Antibody substitutions against the small subunit of nitrite reductase

How does an antibody hold a surface made mostly of loops, where acidic and basic side chains lie among exposed backbone groups and scattered hydrophobic residues? This site on the nitrite reductase (NAD(P)H) small subunit poses that problem: any polar group that gives up water needs a suitable partner in return.

Target sequence: MTAAPPQARVRLCALTDLVPERGAVALVDGVQVALVRTHDDEVHGIANRDPYSGAHVIARGLVGTRGGVPTVISPMYKQVWDLRTGTCLDGAGSEPVDLRTWPVTVVDGEVWVEPFGDEVTGPPFDRSVT

Starting antibody Fv: VH: EVQLVQSGAEVKKPGSSVKVSCKASGGIFRTYVISWVRQAPGQGLEWMGAIFPPYGITNYAQKFQGRVTITADESTSTAYMELSSLRSEDTAVYYCARWNRARRVLDYWGQGTLVTVSS VL: NFMLTQPHSVSESPGKTVTISCTRSSGSFKYNDAQWYQQRPGSAPTTVIYENDRRFSGVPDRFSGSIDSSSNSASLTISGLKTEDEADYYCQSYDSKNRSLIFGGGTKLTVL

This is the structural model for those sequences.
């Protein structure tokens, strides 16, 4: 183990474990991530916690499209998010608040995520300068 | 490990354009959001814009709207920032940095590219 | 866009504690959290704090972050100051209305 691969990833599940147009919850380092498989077999990873209500319900939201953009609508207060970016497209009268997203990929029918370990280190915090 | 390596220093005349490159390695480029941040001599950090390459999604700071163009080439894992109609106040170090979507922070920074605009 | 306002400079003696403030003019740090970066002369910034109060990997625990919702401000607190902490510090937050990153003006920390 002299060098980590440049594309370290964690396997979450098989693509076929996900129901198209529905969310499922994965735990990634203790954080609930909503995995949403769209009809085109892309898989998106977004936070499961709704920032407006605090409830962990985004995976149970309504999956759809808005102008060709894949979306999820929270079942609580009906905010709308872009599944690709986590961007709040409609705050439903509230200030928009974006959701965290995870880099999720599908390779040979397997669903992978880059874990919080892609935050392993940026440039070292410089503690040695006098 | 993710690395961002930028193109070299440039000297430009007022009214011209500059295009700075930012080559990424050590990760999956299509998952990156690449931001561009500049810093004039003795001044603070100023966000210019960002790109999410797989969808071509760009966002630009209002100050630079109409003068900045950010692009990416997934085949070479390279992002570009082009700033047009250069003025002396555009003299700065230009950084690319990765926005970590899960942690919502700029975690990997390029080395910086000095662009000097002088007549 | 909103603004993030930081003091231009702060100073304190080695071993003491300093707090650098960052006031957000609109929106809330509760929903669009604060990040903090350290920058030494001639170097790219490095990450100190994200998500208001979480230390980035390798950052010593004498660095801490907090928010105060009533004043809509974020703070970076450095206890046990060392001469190596002398640097410029920037707060940053996300503007979801304009889909932009906003930096504070920066604070020069001098350790005397």
């Amino acid at each position: 183990m002299t060098a980590a691969p440049p594309q370290a990833r964690v396997r979450l599940c098989a693509l076929t474990d996900l129901v198209p147009e529905r969310g499922a919850v994965a735990l990634v380092d203790g954080v609930q991530v909503a995995l949403v498989r769209t009809h085109d077999d892309e898989v998106h990873g977004i936070a499961n916690r709704d920032p407006y209500s605090g409830a962990h319900v985004i995976a149970r939201g309504l999956v759809g499209t808005r102008g060709g953009v894949p979306t999820v609508i929270s079942p609580m207060y009906k905010q709308v998010w872009d599944l690709r970016t986590g961007t709040c497209l409609d705050g439903a009268g509230s200030e928009p608040v974006d959701l965290r997203t995870w880099p999720v990929t599908v390779v040979d029918g397997e669903v992978w995520v880059e874990p919080f370990g892609d935050e392993v280190t940026g440039p070292p915090f410089d503690r040695s300068v006098t | 490990e993710v690395q961002l390596v930028q193109s070299g220093a440039e000297v430009k005349k007022p009214g011209s354009s500059v295009k700075v490159s930012c080559k990424a390695s050590g990760g999956i480029f299509r998952t990156y959001v690449i931001s561009w941040v500049r810093q004039a001599p003795g001044q603070g950090l100023e966000w210019m814009g960002a790109i999410f390459p797989p969808y071509g999604i760009t966002n630009y700071a209002q100050k630079f709207q109409g003068r900045v163009t950010i692009t990416a080439d997934e085949s070479t894992s390279t992002a570009y920032m082009e700033l047009s109609s250069l003025r002396s106040e555009d003299t700065a170090v230009y950084y690319c940095a990765r926005w970590n979507r899960a942690r919502r922070v700029l975690d990997y920074w390029g080395q910086g590219t000095l662009v000097t605009v002088s007549s | 866009n909103f603004m993030l306002t930081q003091p231009h400079s702060v100073s304190e003696s080695p071993g003491k504690t300093v707090t650098i403030s960052c006031t957000r003019s609109s929106g809330s740090f509760k929903y669009n959290d604060a990040q903090w970066y350290q920058q030494r002369p001639g170097s790219a910034p490095t990450t100190v704090i994200y998500e208001n109060d979480r230390r980035f990997s390798g950052v010593p625990d004498r660095f801490s972050g907090s928010i105060d919702s009533s004043s809509n401000s974020a703070s970076l607190t450095i206890s046990g100051l060392k001469t190596e902490d002398e640097a410029d510090y920037y707060c940053q937050s996300y503007d979801s209305k304009n889909r932009s990153l906003i930096f504070g003006g920066g604070t020069k920390l001098t350790v005397l």

All structures and binding effects here are computed predictions, with no experimental measurements behind them. Numbering runs sequentially along each chain, and antibody residues are marked heavy or light. Each design is compared with the template, the best design up to that point.

1. What happens when heavy P54Q replaces a rigid proline in CDR-H2 with glutamine? Result: The design ranks higher and becomes the template. Proline has no consistent contact with the target, whereas glutamine hydrogen-bonds to target Glu42, on a strand, and the antibody repositions. An amide suits a carboxylate partner, which may explain the gain, though freeing the backbone could also contribute.

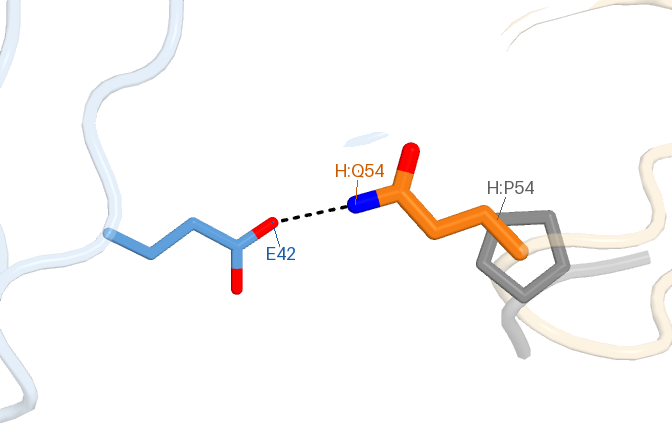
Heavy P54Q is shown with target Glu42, with the old side chain gray, the new one orange and target residues blue. Throughout, dashed lines are the polar contacts of just the one model drawn; the text goes by what most predictions agree on, which may be fewer bonds.

2. Does moving a side-chain branch matter, as heavy I28L does in CDR-H1? Result: The substitution is predicted to be neutral, and isoleucine stays. Isoleucine rests against target Glu114, while leucine, in a shifted pose, only grazes target Arg9 and Glu114. The exact fit here appears to matter little.

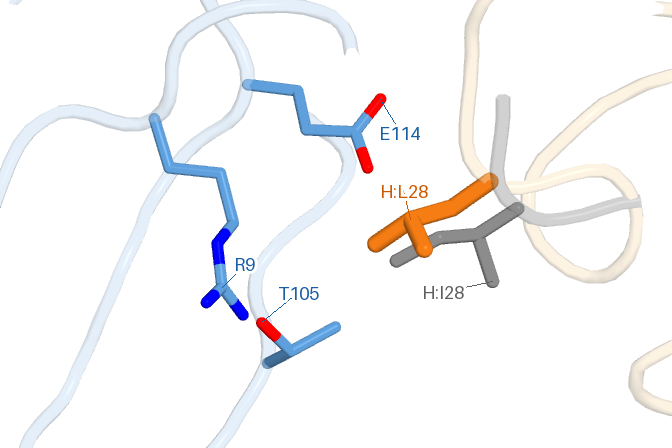
Heavy I28L is shown with target Arg9, Thr105 and Glu114.

3. What if heavy G27N gives the neighboring CDR-H1 glycine an amide side chain? Result: The design ranks about the same, so the template is unchanged. Glycine has no lasting target contact, and asparagine merely brushes target Gln7 as the pose adjusts. So faint a contact probably adds little.

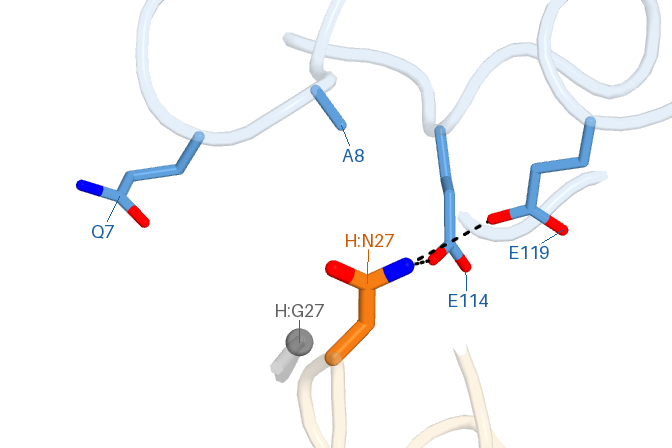
Heavy G27N is shown with target Gln7, Ala8, Glu114 and Glu119.

4. How does heavy R104L, trading charge for a branched hydrocarbon in CDR-H3, fare? Result: It ranks level with the template and is not kept. Arginine lies against target Arg100 and hydrogen-bonds to the backbone of target Asp98. Leucine preserves only the packing. The pose changes, and heavy Arg101 gains a backbone-to-backbone hydrogen bond with target Thr101, which may offset the loss.

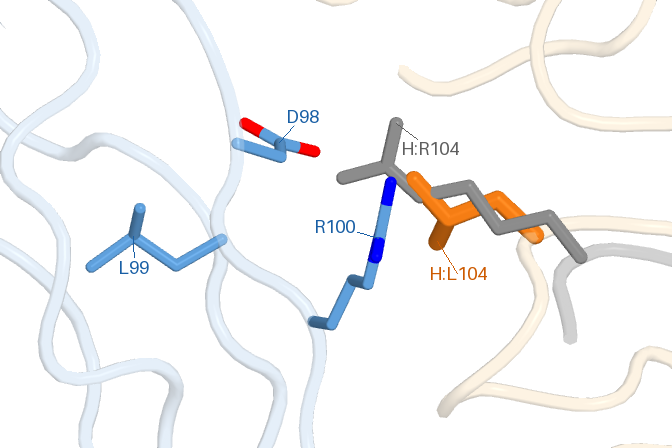
Heavy R104L is shown with target Asp98, Leu99 and Arg100.

5. What follows when heavy W99R swaps an aromatic side chain for a positive one in CDR-H3? Result: Predicted binding is essentially unchanged, and tryptophan remains. Neither residue engages the target consistently, so the new charge has no evident partner there. Belonging to a binding loop does not ensure a place in the interface.

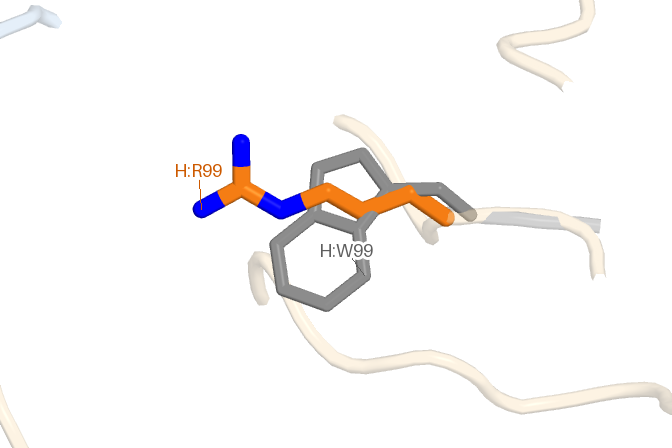
Heavy W99R is shown with no target residue close enough to be drawn.

6. What does heavy G26V do by adding hydrophobic bulk to CDR-H1? Result: It is predicted to be neutral and is set aside. Glycine makes no regular contact, and valine only skims target Ala4 and Gln7. Elsewhere, heavy Asn100 loses its packing against target Phe116, with no apparent net cost.

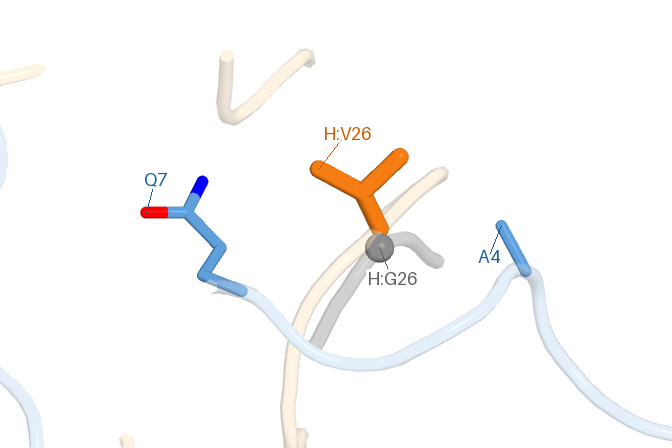
Heavy G26V is shown with target Ala4 and Gln7.

7. How does the ranking respond when heavy I57R puts a positive charge in CDR-H2? Result: It hardly moves, and the template stands. Isoleucine lightly touches target Arg84 and Thr85. Arginine forms a salt bridge with target Asp82 but also approaches the like charge of target Arg84. In the altered pose, light Ser96 meets target Val97, while heavy Gln54 and Tyr55 lose their hydrogen bonds to target Glu42. The gains and losses plausibly cancel.

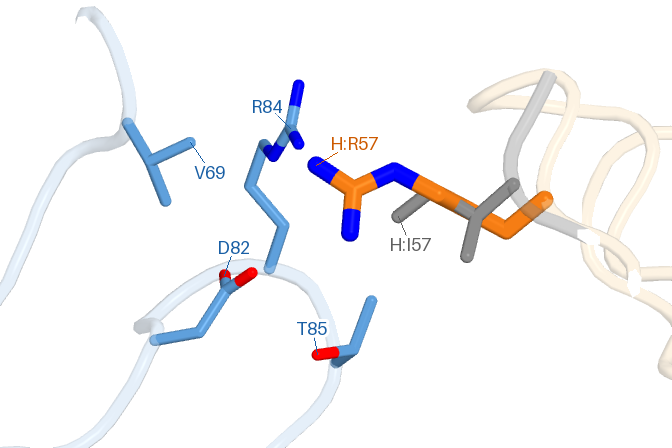
Heavy I57R is shown with target Val69, Asp82, Arg84 and Thr85.

8. What comes of removing a methyl group from CDR-H3 with heavy A102G? Result: This design is a poorer predicted binder, so alanine is retained. Alanine hydrogen-bonds through its backbone to target Arg100 and Thr101 and nestles against target Trp102. Glycine keeps only the Thr101 bond. As the antibody shifts, heavy Arg103 gains a hydrogen bond to the backbone of target Phe116, but heavy Asn100 loses its packing on that residue. The methyl probably supplies both a snug fit and restraint on the loop backbone.

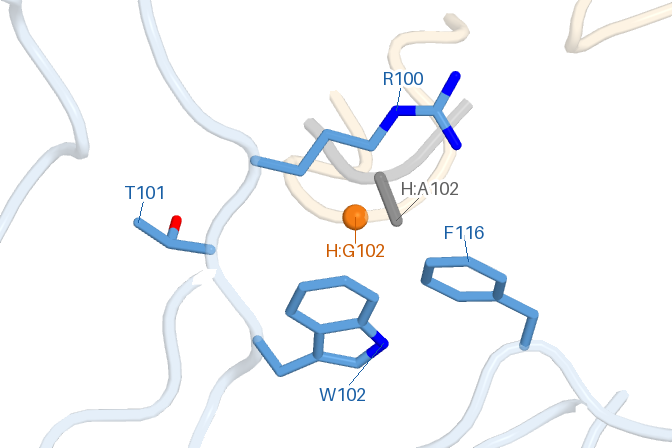
Heavy A102G is shown with target Arg100, Thr101, Trp102 and Phe116.

9. What about heavy Y108H, a smaller, more polar ring at the end of CDR-H3? Result: The design ranks alongside the template and is not adopted. Tyrosine just reaches target Gly117, and histidine has no persistent contact, so there seems to be little to lose.

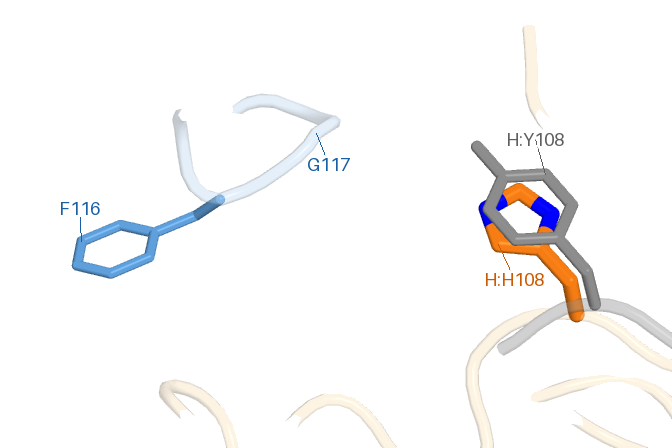
Heavy Y108H is shown with target Phe116 and Gly117.

10. What happens when light Y94K replaces a CDR-L3 tyrosine with lysine? Result: The substitution is predicted to be beneficial and joins the template. Tyrosine lies against target Asp98 and hydrogen-bonds to it. Lysine forms a salt bridge with the same residue, accompanied by a change of pose. A positive amine likely complements this acidic loop position better than a neutral hydroxyl does.

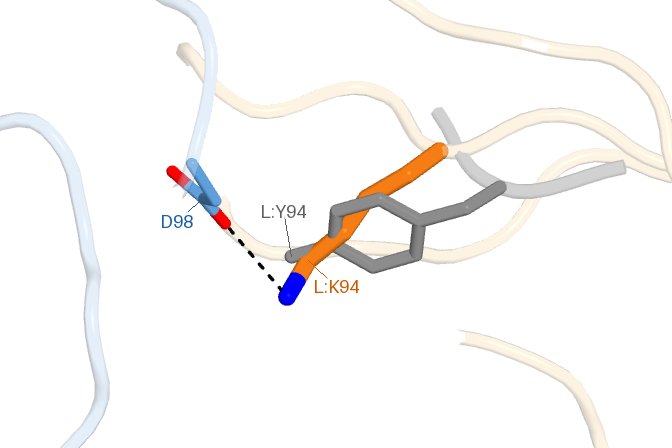
Light Y94K is shown with target Asp98.

11. Does it matter if light Y31F removes a hydroxyl from CDR-L1? Result: The ranking is similar, and tyrosine stays. Although the pose moves, either ring sits against target Val97, suggesting that this nonpolar contact has no need of the hydroxyl.

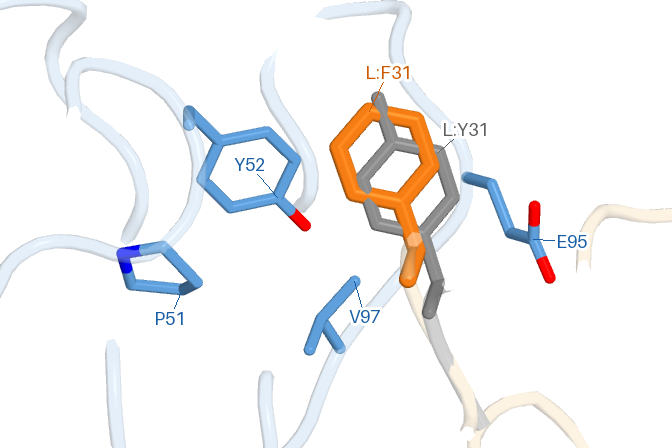
Light Y31F is shown with target Pro51, Tyr52, Glu95 and Val97.

12. How does heavy R103I, making a charged CDR-H3 position hydrophobic, compare? Result: It is a comparable predicted binder and is not carried forward. Arginine leans on target Phe116, hydrogen-bonds to its backbone and forms a salt bridge with target Asp118. Isoleucine, in a shifted pose, keeps none of these. The contacts do not explain why their loss is tolerated.

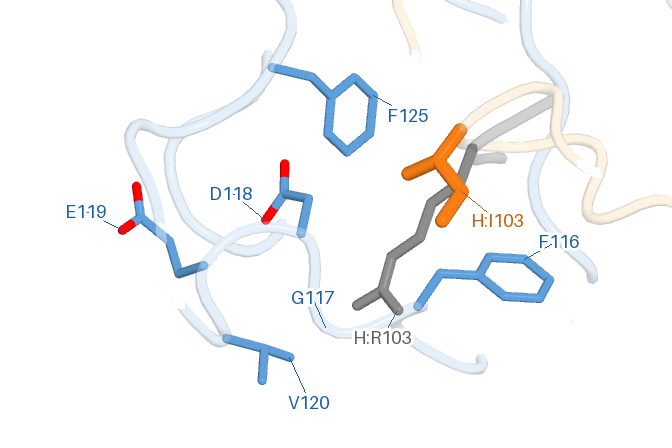
Heavy R103I is shown with target Phe116, Gly117, Asp118, Glu119, Val120 and Phe125.

13. What if heavy R104M places a flexible, uncharged methionine in CDR-H3? Result: The design ranks better and becomes the template. In the preceding template, arginine contacts only target Arg100, whereas methionine lies along target Asp98, Leu99 and Arg100. With the pose rearranged, light Ser57 gains packing and a backbone hydrogen bond to target Asp118, and light Ser96 bonds to the backbone of target Asp98. Meanwhile, heavy Arg101 loses its hydrogen bond to the backbone of target Arg84 and its packing against target Thr101, and heavy Arg103 stops resting on target Phe116. Removing a positive charge beside target Arg100 may help, but leucine was neutral on an earlier template, so shape or context probably matters too.

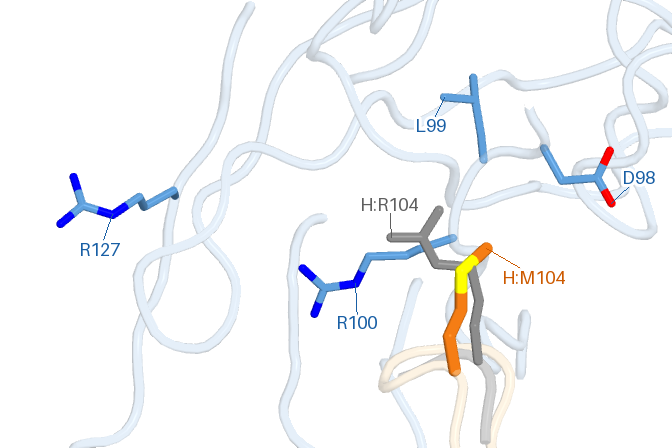
Heavy R104M is shown with target Asp98, Leu99, Arg100 and Arg127.

14. What follows when light Y31N exchanges the CDR-L1 ring for a small amide? Result: The predicted effect is neutral, leaving the template as it is. Asparagine contacts target Val97, just as tyrosine and phenylalanine do, so an aromatic ring appears unnecessary.

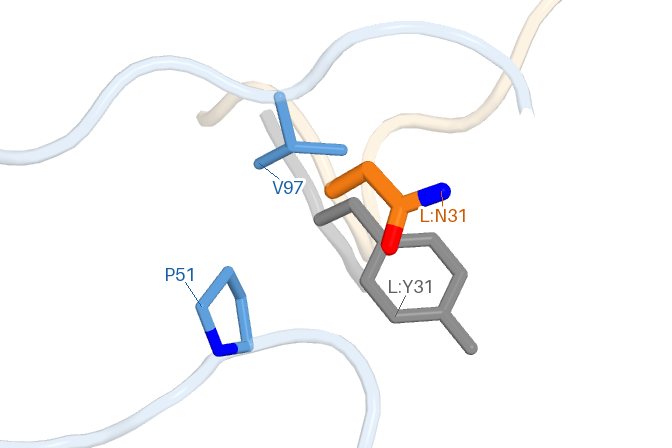
Light Y31N is shown with target Pro51 and Val97.

15. How does heavy M104Q, a polar side chain of similar length in CDR-H3, fare? Result: It ranks about the same, and methionine is kept. Glutamine still lies against target Arg100 but gives up target Asp98 and Leu99, and light Ser96 loses its bond to the target Asp98 backbone. Target Glu95 gains a salt bridge with light Arg24 and hydrogen bonds with light Ser28 and Asn32. These may compensate, or a long, uncharged side chain may matter more than methionine's broader packing.

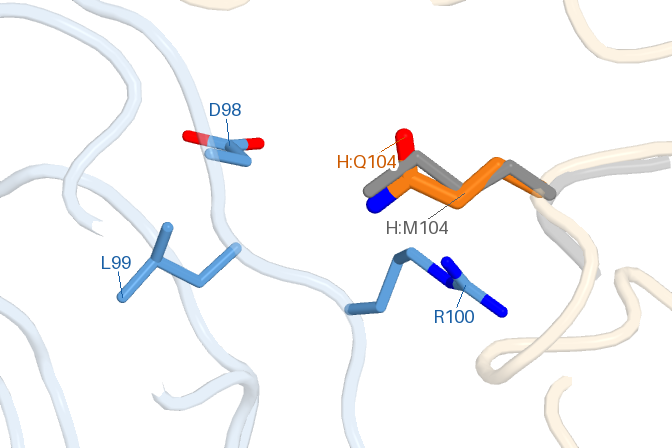
Heavy M104Q is shown with target Asp98, Leu99 and Arg100.

The best design overall combines heavy P54Q+R104M with light Y94K. It ranks far higher than the start, and its interface is predicted with confidence.

Final sequence: VH: EVQLVQSGAEVKKPGSSVKVSCKASGGIFRTYVISWVRQAPGQGLEWMGAIFPQYGITNYAQKFQGRVTITADESTSTAYMELSSLRSEDTAVYYCARWNRARMVLDYWGQGTLVTVSS VL: NFMLTQPHSVSESPGKTVTISCTRSSGSFKYNDAQWYQQRPGSAPTTVIYENDRRFSGVPDRFSGSIDSSSNSASLTISGLKTEDEADYYCQSKDSKNRSLIFGGGTKLTVL

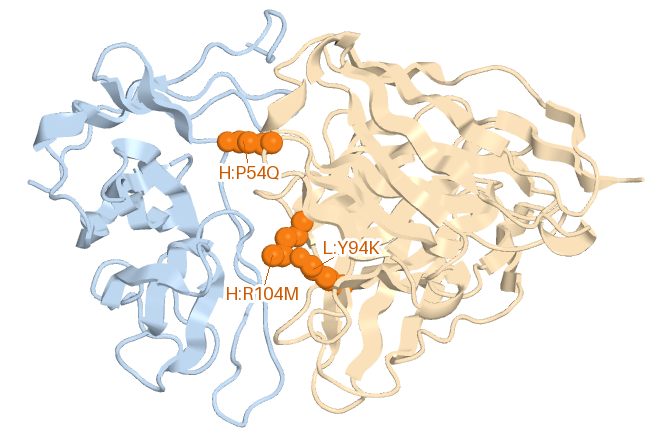
The whole final complex is shown with the target pale blue, the antibody pale orange and the side chains that differ from the start as orange spheres.

What, then, does this target want? The predictions favor a binder that follows the target loop from Val97 to Pro103. Heavy Arg101 and Ala102 pair with the backbone of target Thr101, and the alanine fits against target Trp102 and Phe116. Light Lys94 supplies the favored positive charge for target Asp98, while light Glu51 pairs with target Arg100. Beside that arginine, heavy position 104 does best with a long, uncharged side chain, methionine or glutamine.

At heavy position 54, the predictions prefer glutamine to proline, although in the final model it is heavy Tyr55 that bonds to target Glu42. Light position 31 and heavy positions 26 to 28, 99, 103 and 108 tolerate the substitutions tried without predicted benefit. The predictions argue against glycine at heavy position 102, and give no reward for a salt bridge that comes with a nearby like charge and lost hydrogen bonds, as at heavy position 57.